# Side-chain replacements in a minibinder against a DUF4426 protein

The starting design is a 74-residue minibinder that rests its first helix, the following loop and its third strand against a DUF4426 domain-containing protein from Gammaproteobacteria. All structures and binding outcomes here are computed, and none is measured.

Target sequence: MRKSLFILLALLSFVSASQAEDTEVLNIDRSVTNTIILSFPNDNNVKPKAGDFEIVNYVLMSNDIGERWGVITLTNLSSGNRELDQDHLMALFADGSRNKPLEYKLNFKGKETQSITVSFGVFKFPILSIYTSN

Starting design: SLVIKKYKASVEVYVDENGDVDKDIEFDKNQTISKKNEKKVRAIIEDFLSSFSNKKGENDEFSFEIEIEVEVEQ

Co-folded model of the target and the binder:
Amino acid sequence: MRKSLFILLALLSFVSASQAEDTEVLNIDRSVTNTIILSFPNDNNVKPKAGDFEIVNYVLMSNDIGERWGVITLTNLSSGNRELDQDHLMALFADGSRNKPLEYKLNFKGKETQSITVSFGVFKFPILSIYTSN
Amino acid sequence: SLVIKKYKASVEVYVDENGDVDKDIEFDKNQTISKKNEKKVRAIIEDFLSSFSNKKGENDEFSFEIEIEVEVEQ
Repeated sequence: MRKSLFILLALLSFVSASQAEDTEVLNIDRSVTNTIILSFPNDNNVKPKAGDFEIVNYVLMSNDIGERWGVITLTNLSSGNRELDQDHLMALFADGSRNKPLEYKLNFKGKETQSITVSFGVFKFPILSIYTSN
Repeated sequence: SLVIKKYKASVEVYVDENGDVDKDIEFDKNQTISKKNEKKVRAIIEDFLSSFSNKKGENDEFSFEIEIEVEVEQ
């Protein structure tokens, strides 16, 4: 009888898990290219770690619980290998705050272009821009 | 000929508890902008704002200034 009760409880757990909501599904908020240049006045004293990376474009994604994600395409402008990490990136949020993505590391060969997917965590307000520093 | 012009606007955003966004765009009165170029810049700002999403469950409002560099016909 105990084995039958355990199986029933496990089935109930599966039903509960299947109600994981649309609120966690990531949706594309905005695709950003360099065809239109937006700048935010008085922006500035918070720069990410200087590196040799240039952002080519990015796609912003979020969900109803406020997870903020970016799919970012970058080029290593140097001729040597470079490691990109979370300290090389910064996001400006609509409340004026500036935050790095969560821990991330990836090696770029010289002159290589790659797309990466990073999380900025959970924030009430959307991302306005993502940037690097040279 | 195409030239690059820089325009300023203030954006005021109101977000309700459902995450629906209401926004108001006000151009700086002291800048020179034609009606045609104002429509173009407003459309760009509205497209930028159309993807705004906020965490659900709270009312809020915020404002920011934005500058836009855009190629326009002269």

The binder's strand pairs with the backbone of target I37 and S39. Binder F48, F64, I66 and I68 cover a hydrophobic patch formed by target L38, F40 and L128. The loop meets a more polar surface, where binder S53 hydrogen-bonds to target S62, and binder K56 and E58 form salt bridges with target D64 and K124, respectively.

## 1. S53T/E67W

Compared with the starting design, S53T/E67W is predicted to bind about equally well. Threonine retains serine's hydroxyl and its hydrogen bonds to target S62 and R68. Tryptophan keeps the backbone pairing with target S39, but trades a side-chain hydrogen bond there and contact with target P41 for packing on S39. Neither replacement is kept.

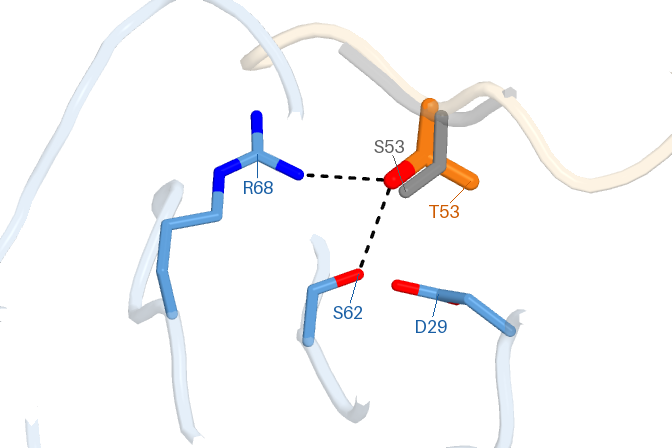
S53T beside target D29, S62 and R68, with the old side chain gray, the new one orange and target residues blue. Only one of the repeated predictions is pictured each time, with dashes for its possible hydrogen bonds; the text follows the consensus of the predictions, so the two can differ.

## 2. F48S/S53Q

In the model, F48S/S53Q seems to bind less strongly than the starting design. No reliable pose emerges, so contacts cannot explain the result. Removing the ring that covers target L38, F40 and L128 may contribute, but its effect cannot be separated from the glutamine's. Both are dropped.

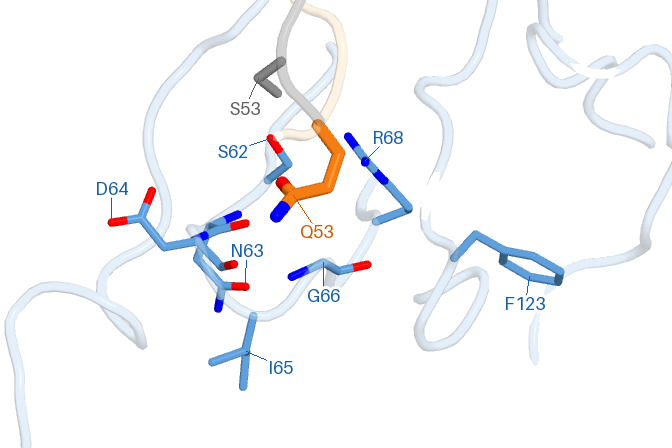
S53Q, laid onto the earlier pose, with target S62, D64 and R68 among its neighbors.

## 3. S51D/F62P

S51D/F62P reduces predicted binding and is set aside. The binder's placement is again uncertain. Aspartate might repel target D29, while proline removes a ring from target A94 and F125 and could distort the binder's strand.

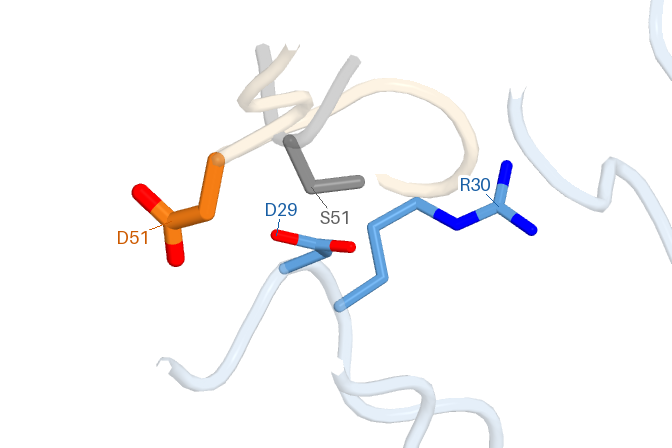
S51D near target D29 and R30.

## 4. K56P

With K56P introduced, computed affinity holds roughly steady. Proline has neither a charge nor a backbone NH, and only grazes target D64, losing the salt bridge and backbone hydrogen bond. Binder K55 also lets go of target G66 and K124. The contacts do not explain why this costs so little. The starting design stays.

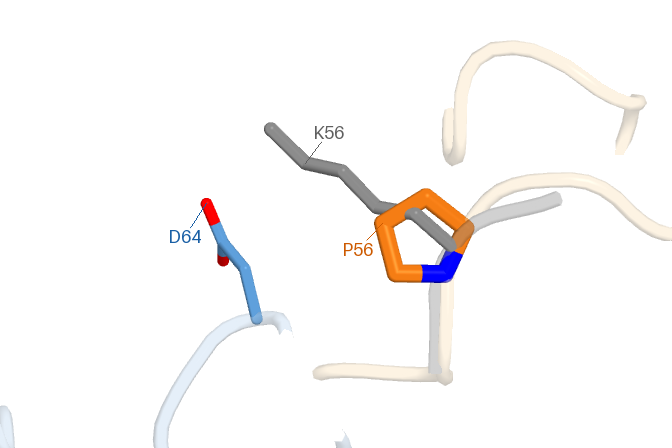
K56P next to target D64.

## 5. F48E/S53R

Set against the starting design, F48E/S53R is predicted to bind better. Arginine reaches much farther than serine, forming salt bridges with target D29 and D64 and lying against N27, S62 and N63. Binder E48 keeps only target L38 of the phenylalanine's partners. Matching the target's acidic residues plausibly outweighs that lost packing, though neither replacement is tested alone. This becomes the best design so far.

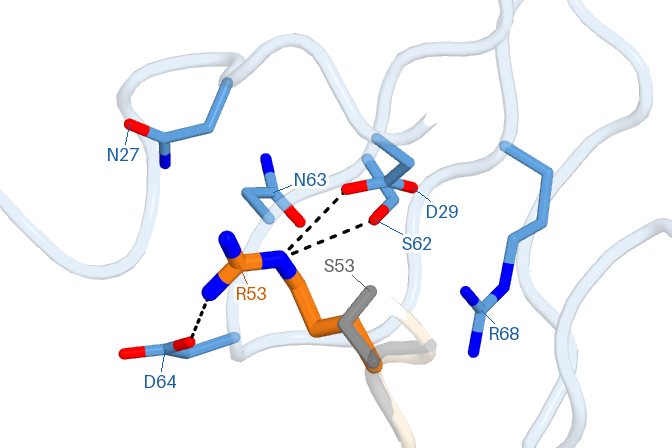
S53R among target N27, D29, S62, N63, D64 and R68.

## 6. F52L

F52L appears, by prediction, to bind more strongly than the best design so far, and is carried forward. Phenylalanine touches target P126 and L128, whereas leucine here touches only P126. A smaller hydrophobic side chain may fit the loop more comfortably, but no new contact accounts for the gain.

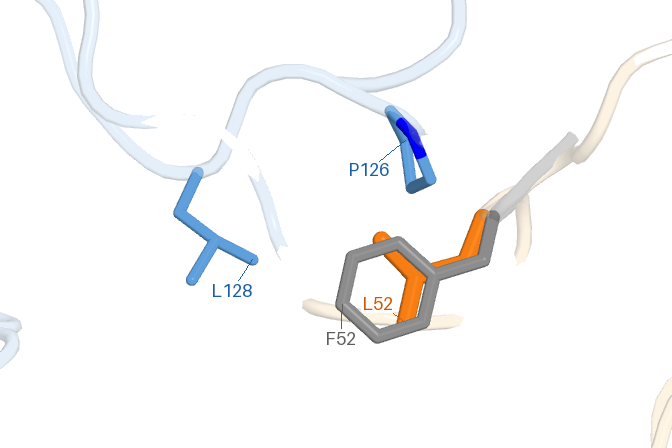
F52L beside target P126 and L128.

## 7. E48L/K56H

E48L/K56H weakens modelled binding and is not kept. The pose shifts, and binder position 48 moves from target L38 to L128. Histidine makes no lasting contact where lysine held target D64, and binder R53 also loses its salt bridge to that residue. Loosening around this aspartate is a plausible cost, though either replacement could drive the shift.

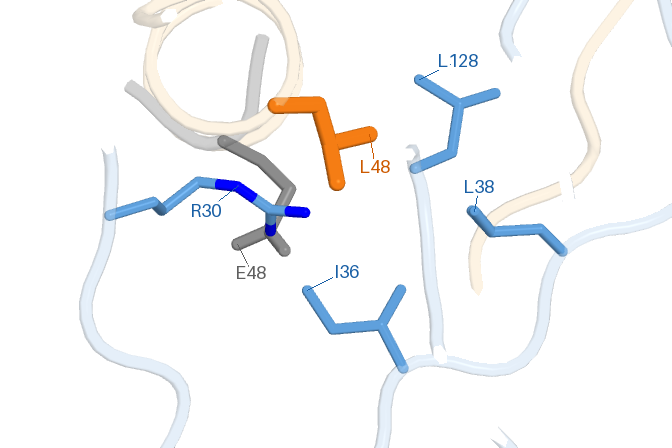
E48L with target R30, I36, L38 and L128, the old binder laid onto the new pose.

## 8. F62Y/I68V

With F62Y/I68V in place, predicted affinity rises, and both replacements are kept. Tyrosine retains the ring's contacts with target A94, F125 and P126, and the shorter valine still reaches target L38. Elsewhere, binder E48 gains a salt bridge to target R30, binder R53 a hydrogen bond to target S62, and binder F64 contact with target A94, while some other packing is lost. The benefit may come from this resettling of the interface.

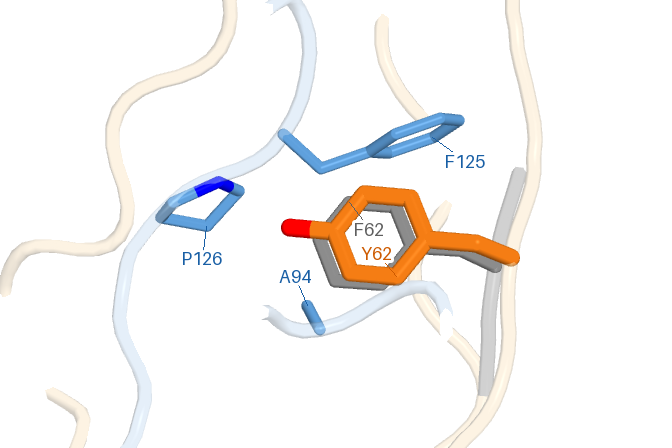
F62Y against target A94, F125 and P126.

## 9. K56R/E69R

Compared with the best design so far, K56R/E69R has about equivalent computed binding and is not adopted. The arginines preserve the backbone hydrogen bonds to target D64 and I37, and binder R69 adds contact with target I36. Backbone bonding needs no particular side chain, which may explain why even a charge reversal is tolerated.

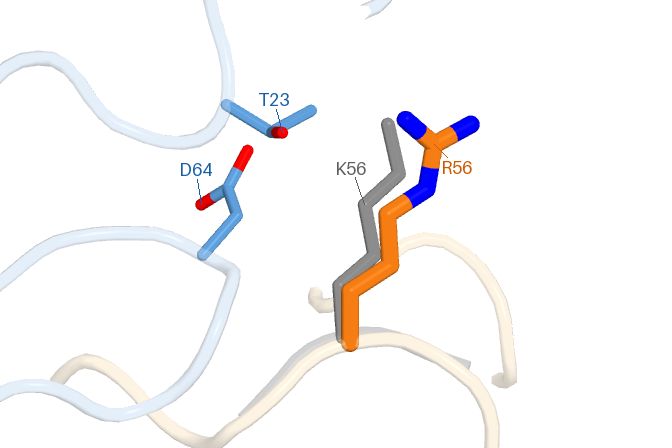
K56R near target T23 and D64.

## 10. E48I/R53T

E48I/R53T is expected to bind far less strongly than the best design so far, and is discarded. Threonine is too short to replace arginine's salt bridges with target D29 and D64, and only brushes the surface. Isoleucine touches target R30 and L38 but cannot pair with the charge of R30. The loss fits an important role for binder R53, although both replacements remove charge pairs.

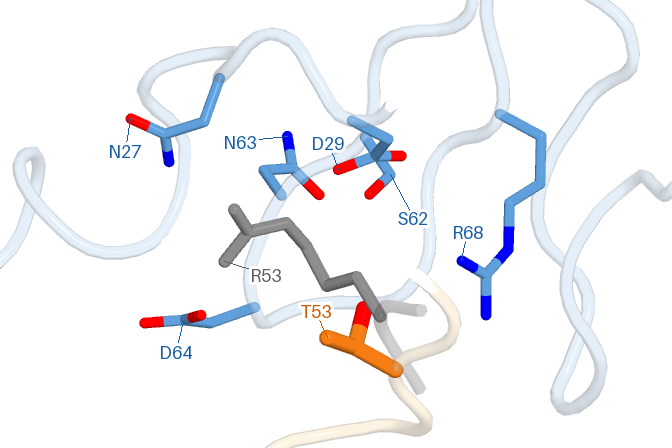
R53T with target N27, D29, S62, N63, D64 and R68.

## 11. F64L

F64L sharply reduces predicted binding, so phenylalanine stays. Leucine still meets target A94 and L128 but no longer reaches F40, and binder Y62 and E65 lose touch with target P126 and P41, respectively. As a lone replacement, it suggests that this hydrophobic patch needs the size and flat face of an aromatic ring.

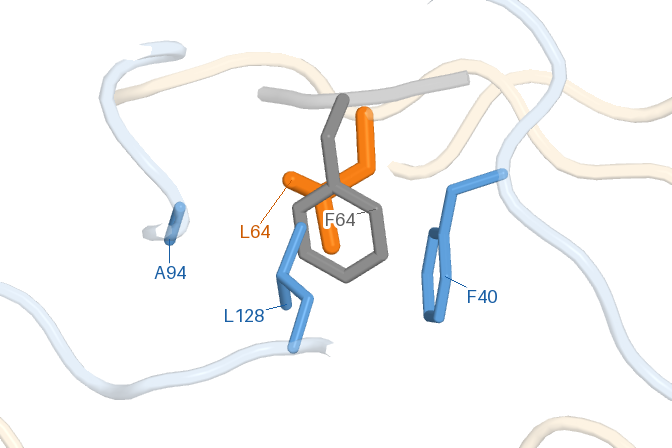
F64L among target F40, A94 and L128.

## 12. E48L/E67Y

With E48L/E67Y introduced, modelled affinity rises, and both are carried forward. Leucine exchanges the salt bridge to target R30 and contact with L38 for packing against R30 and F40. Tyrosine keeps the backbone bond to target S39 and spreads across S39, F40 and P41. Binder S51 also gains a hydrogen bond to target R30.

Fuller coverage around target F40 may be the reason, but neither replacement can take the credit alone. E48L fares worse in variant 7, with a different partner and background.

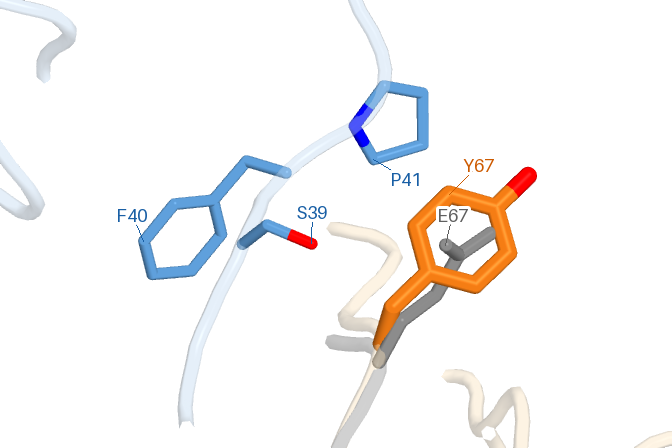
E67Y alongside target S39, F40 and P41.

## 13. K55Y/F64V

Measured only by prediction against the best design so far, K55Y/F64V binds worse and is dropped. The pose shifts, and the small valine scarcely reaches target F40 and A94. Tyrosine lies against target K124 and F125 but lacks lysine's backbone bond to K124. The outcome agrees with a need for the ring at binder position 64, though the loop change may contribute.

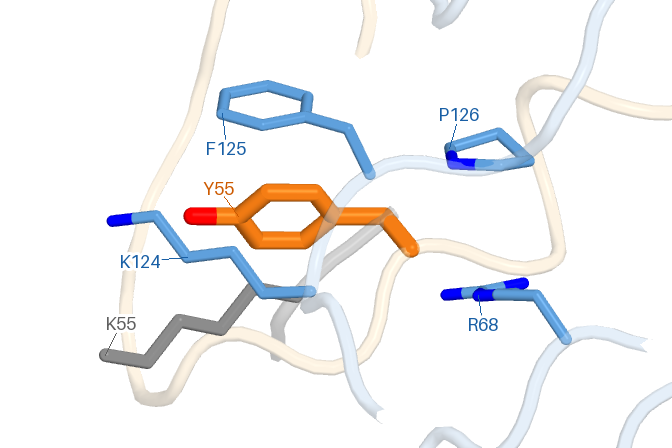
K55Y with target R68, K124, F125 and P126, the old binder laid onto the new pose.

## 14. E58V/Y67Q

In the model, E58V/Y67Q seems to bind much less strongly than the best design so far. Valine touches target K124 without glutamate's salt bridge. Glutamine hydrogen-bonds to target S39 but gives up the ring's packing across S39, F40 and P41. Either loss could matter, and neither replacement is kept.

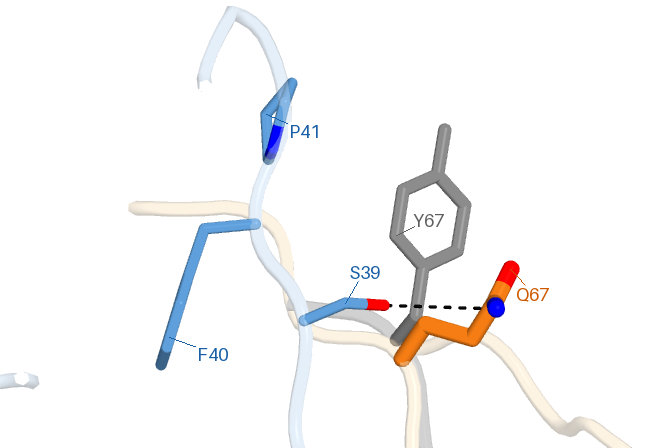
Y67Q beside target S39, F40 and P41.

## 15. E58W/E69L

E58W/E69L greatly lowers computed binding and is set aside. Tryptophan replaces the salt bridge to target K124 with packing, and binder K55 stops packing there. Leucine keeps the backbone bond to target I37, its side chain touching that residue in place of I36. Since binder position 69 tolerates arginine in variant 9, suspicion falls on losing E58, though this is not isolated.

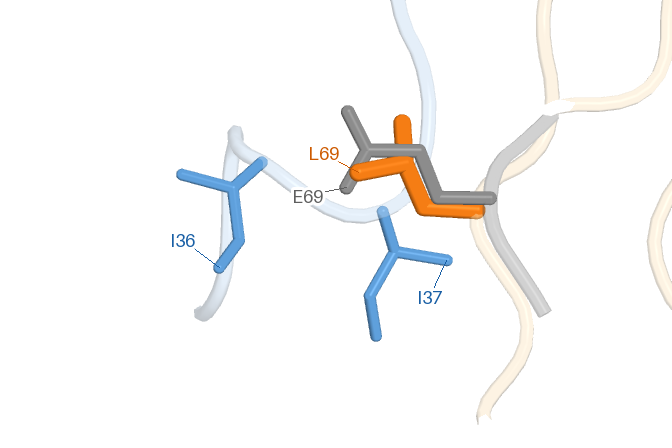
E69L next to target I36 and I37.

## 16. K55Y/F64I

With K55Y/F64I in place, predicted affinity falls steeply, and the variant is not kept. Tyrosine retains lysine's packing partners but again loses the backbone bond to target K124. Isoleucine reaches target F40 and A94 but not L128, and binder L48 comes away from target R30 and F40. Like leucine and valine, isoleucine apparently cannot span the patch that phenylalanine covers, though K55Y may share the blame.

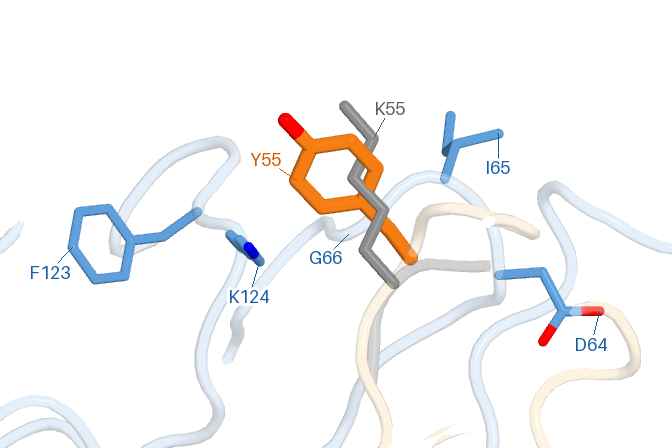
K55Y among target D64, I65, G66, F123 and K124.

## The best design and what the target favors

The best design overall is variant 12, which differs from the start by F48L/F52L/S53R/F62Y/E67Y/I68V. It is predicted to bind far better than the starting design, and its interface is modelled with confidence.

Final design: SLVIKKYKASVEVYVDENGDVDKDIEFDKNQTISKKNEKKVRAIIEDLLSSLRNKKGENDEYSFEIYVEVEVEQ

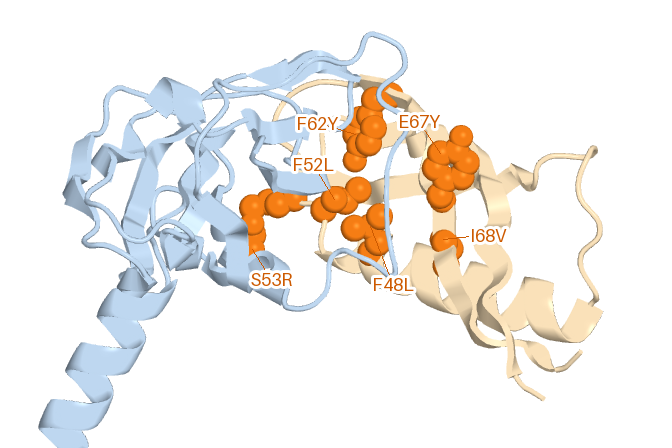
The whole final complex, with the target pale blue, the binder pale orange and side chains that differ from the start as orange spheres.

The predictions favor a binder strand that pairs with the backbone of target I37 and S39 and covers the adjoining hydrophobic surface. The clearest preference is phenylalanine at binder position 64, spanning target F40, A94 and L128. Leucine is preferred to phenylalanine at binder position 52. Binder L48, Y62, Y67 and V68 complete the packing, though each is supported only as part of a pair.

On the polar side, the predictions favor complementary charges: arginine at binder position 53 for target D29 and D64, and glutamate at binder position 58 for target K124, both inferred from paired replacements. Binder positions 56 and 69 accept some alternatives. The predictions argue against aliphatic side chains at binder position 64 and, less directly, against a short side chain at 53, hydrophobic ones at 58, tyrosine at 55 and proline within the strand.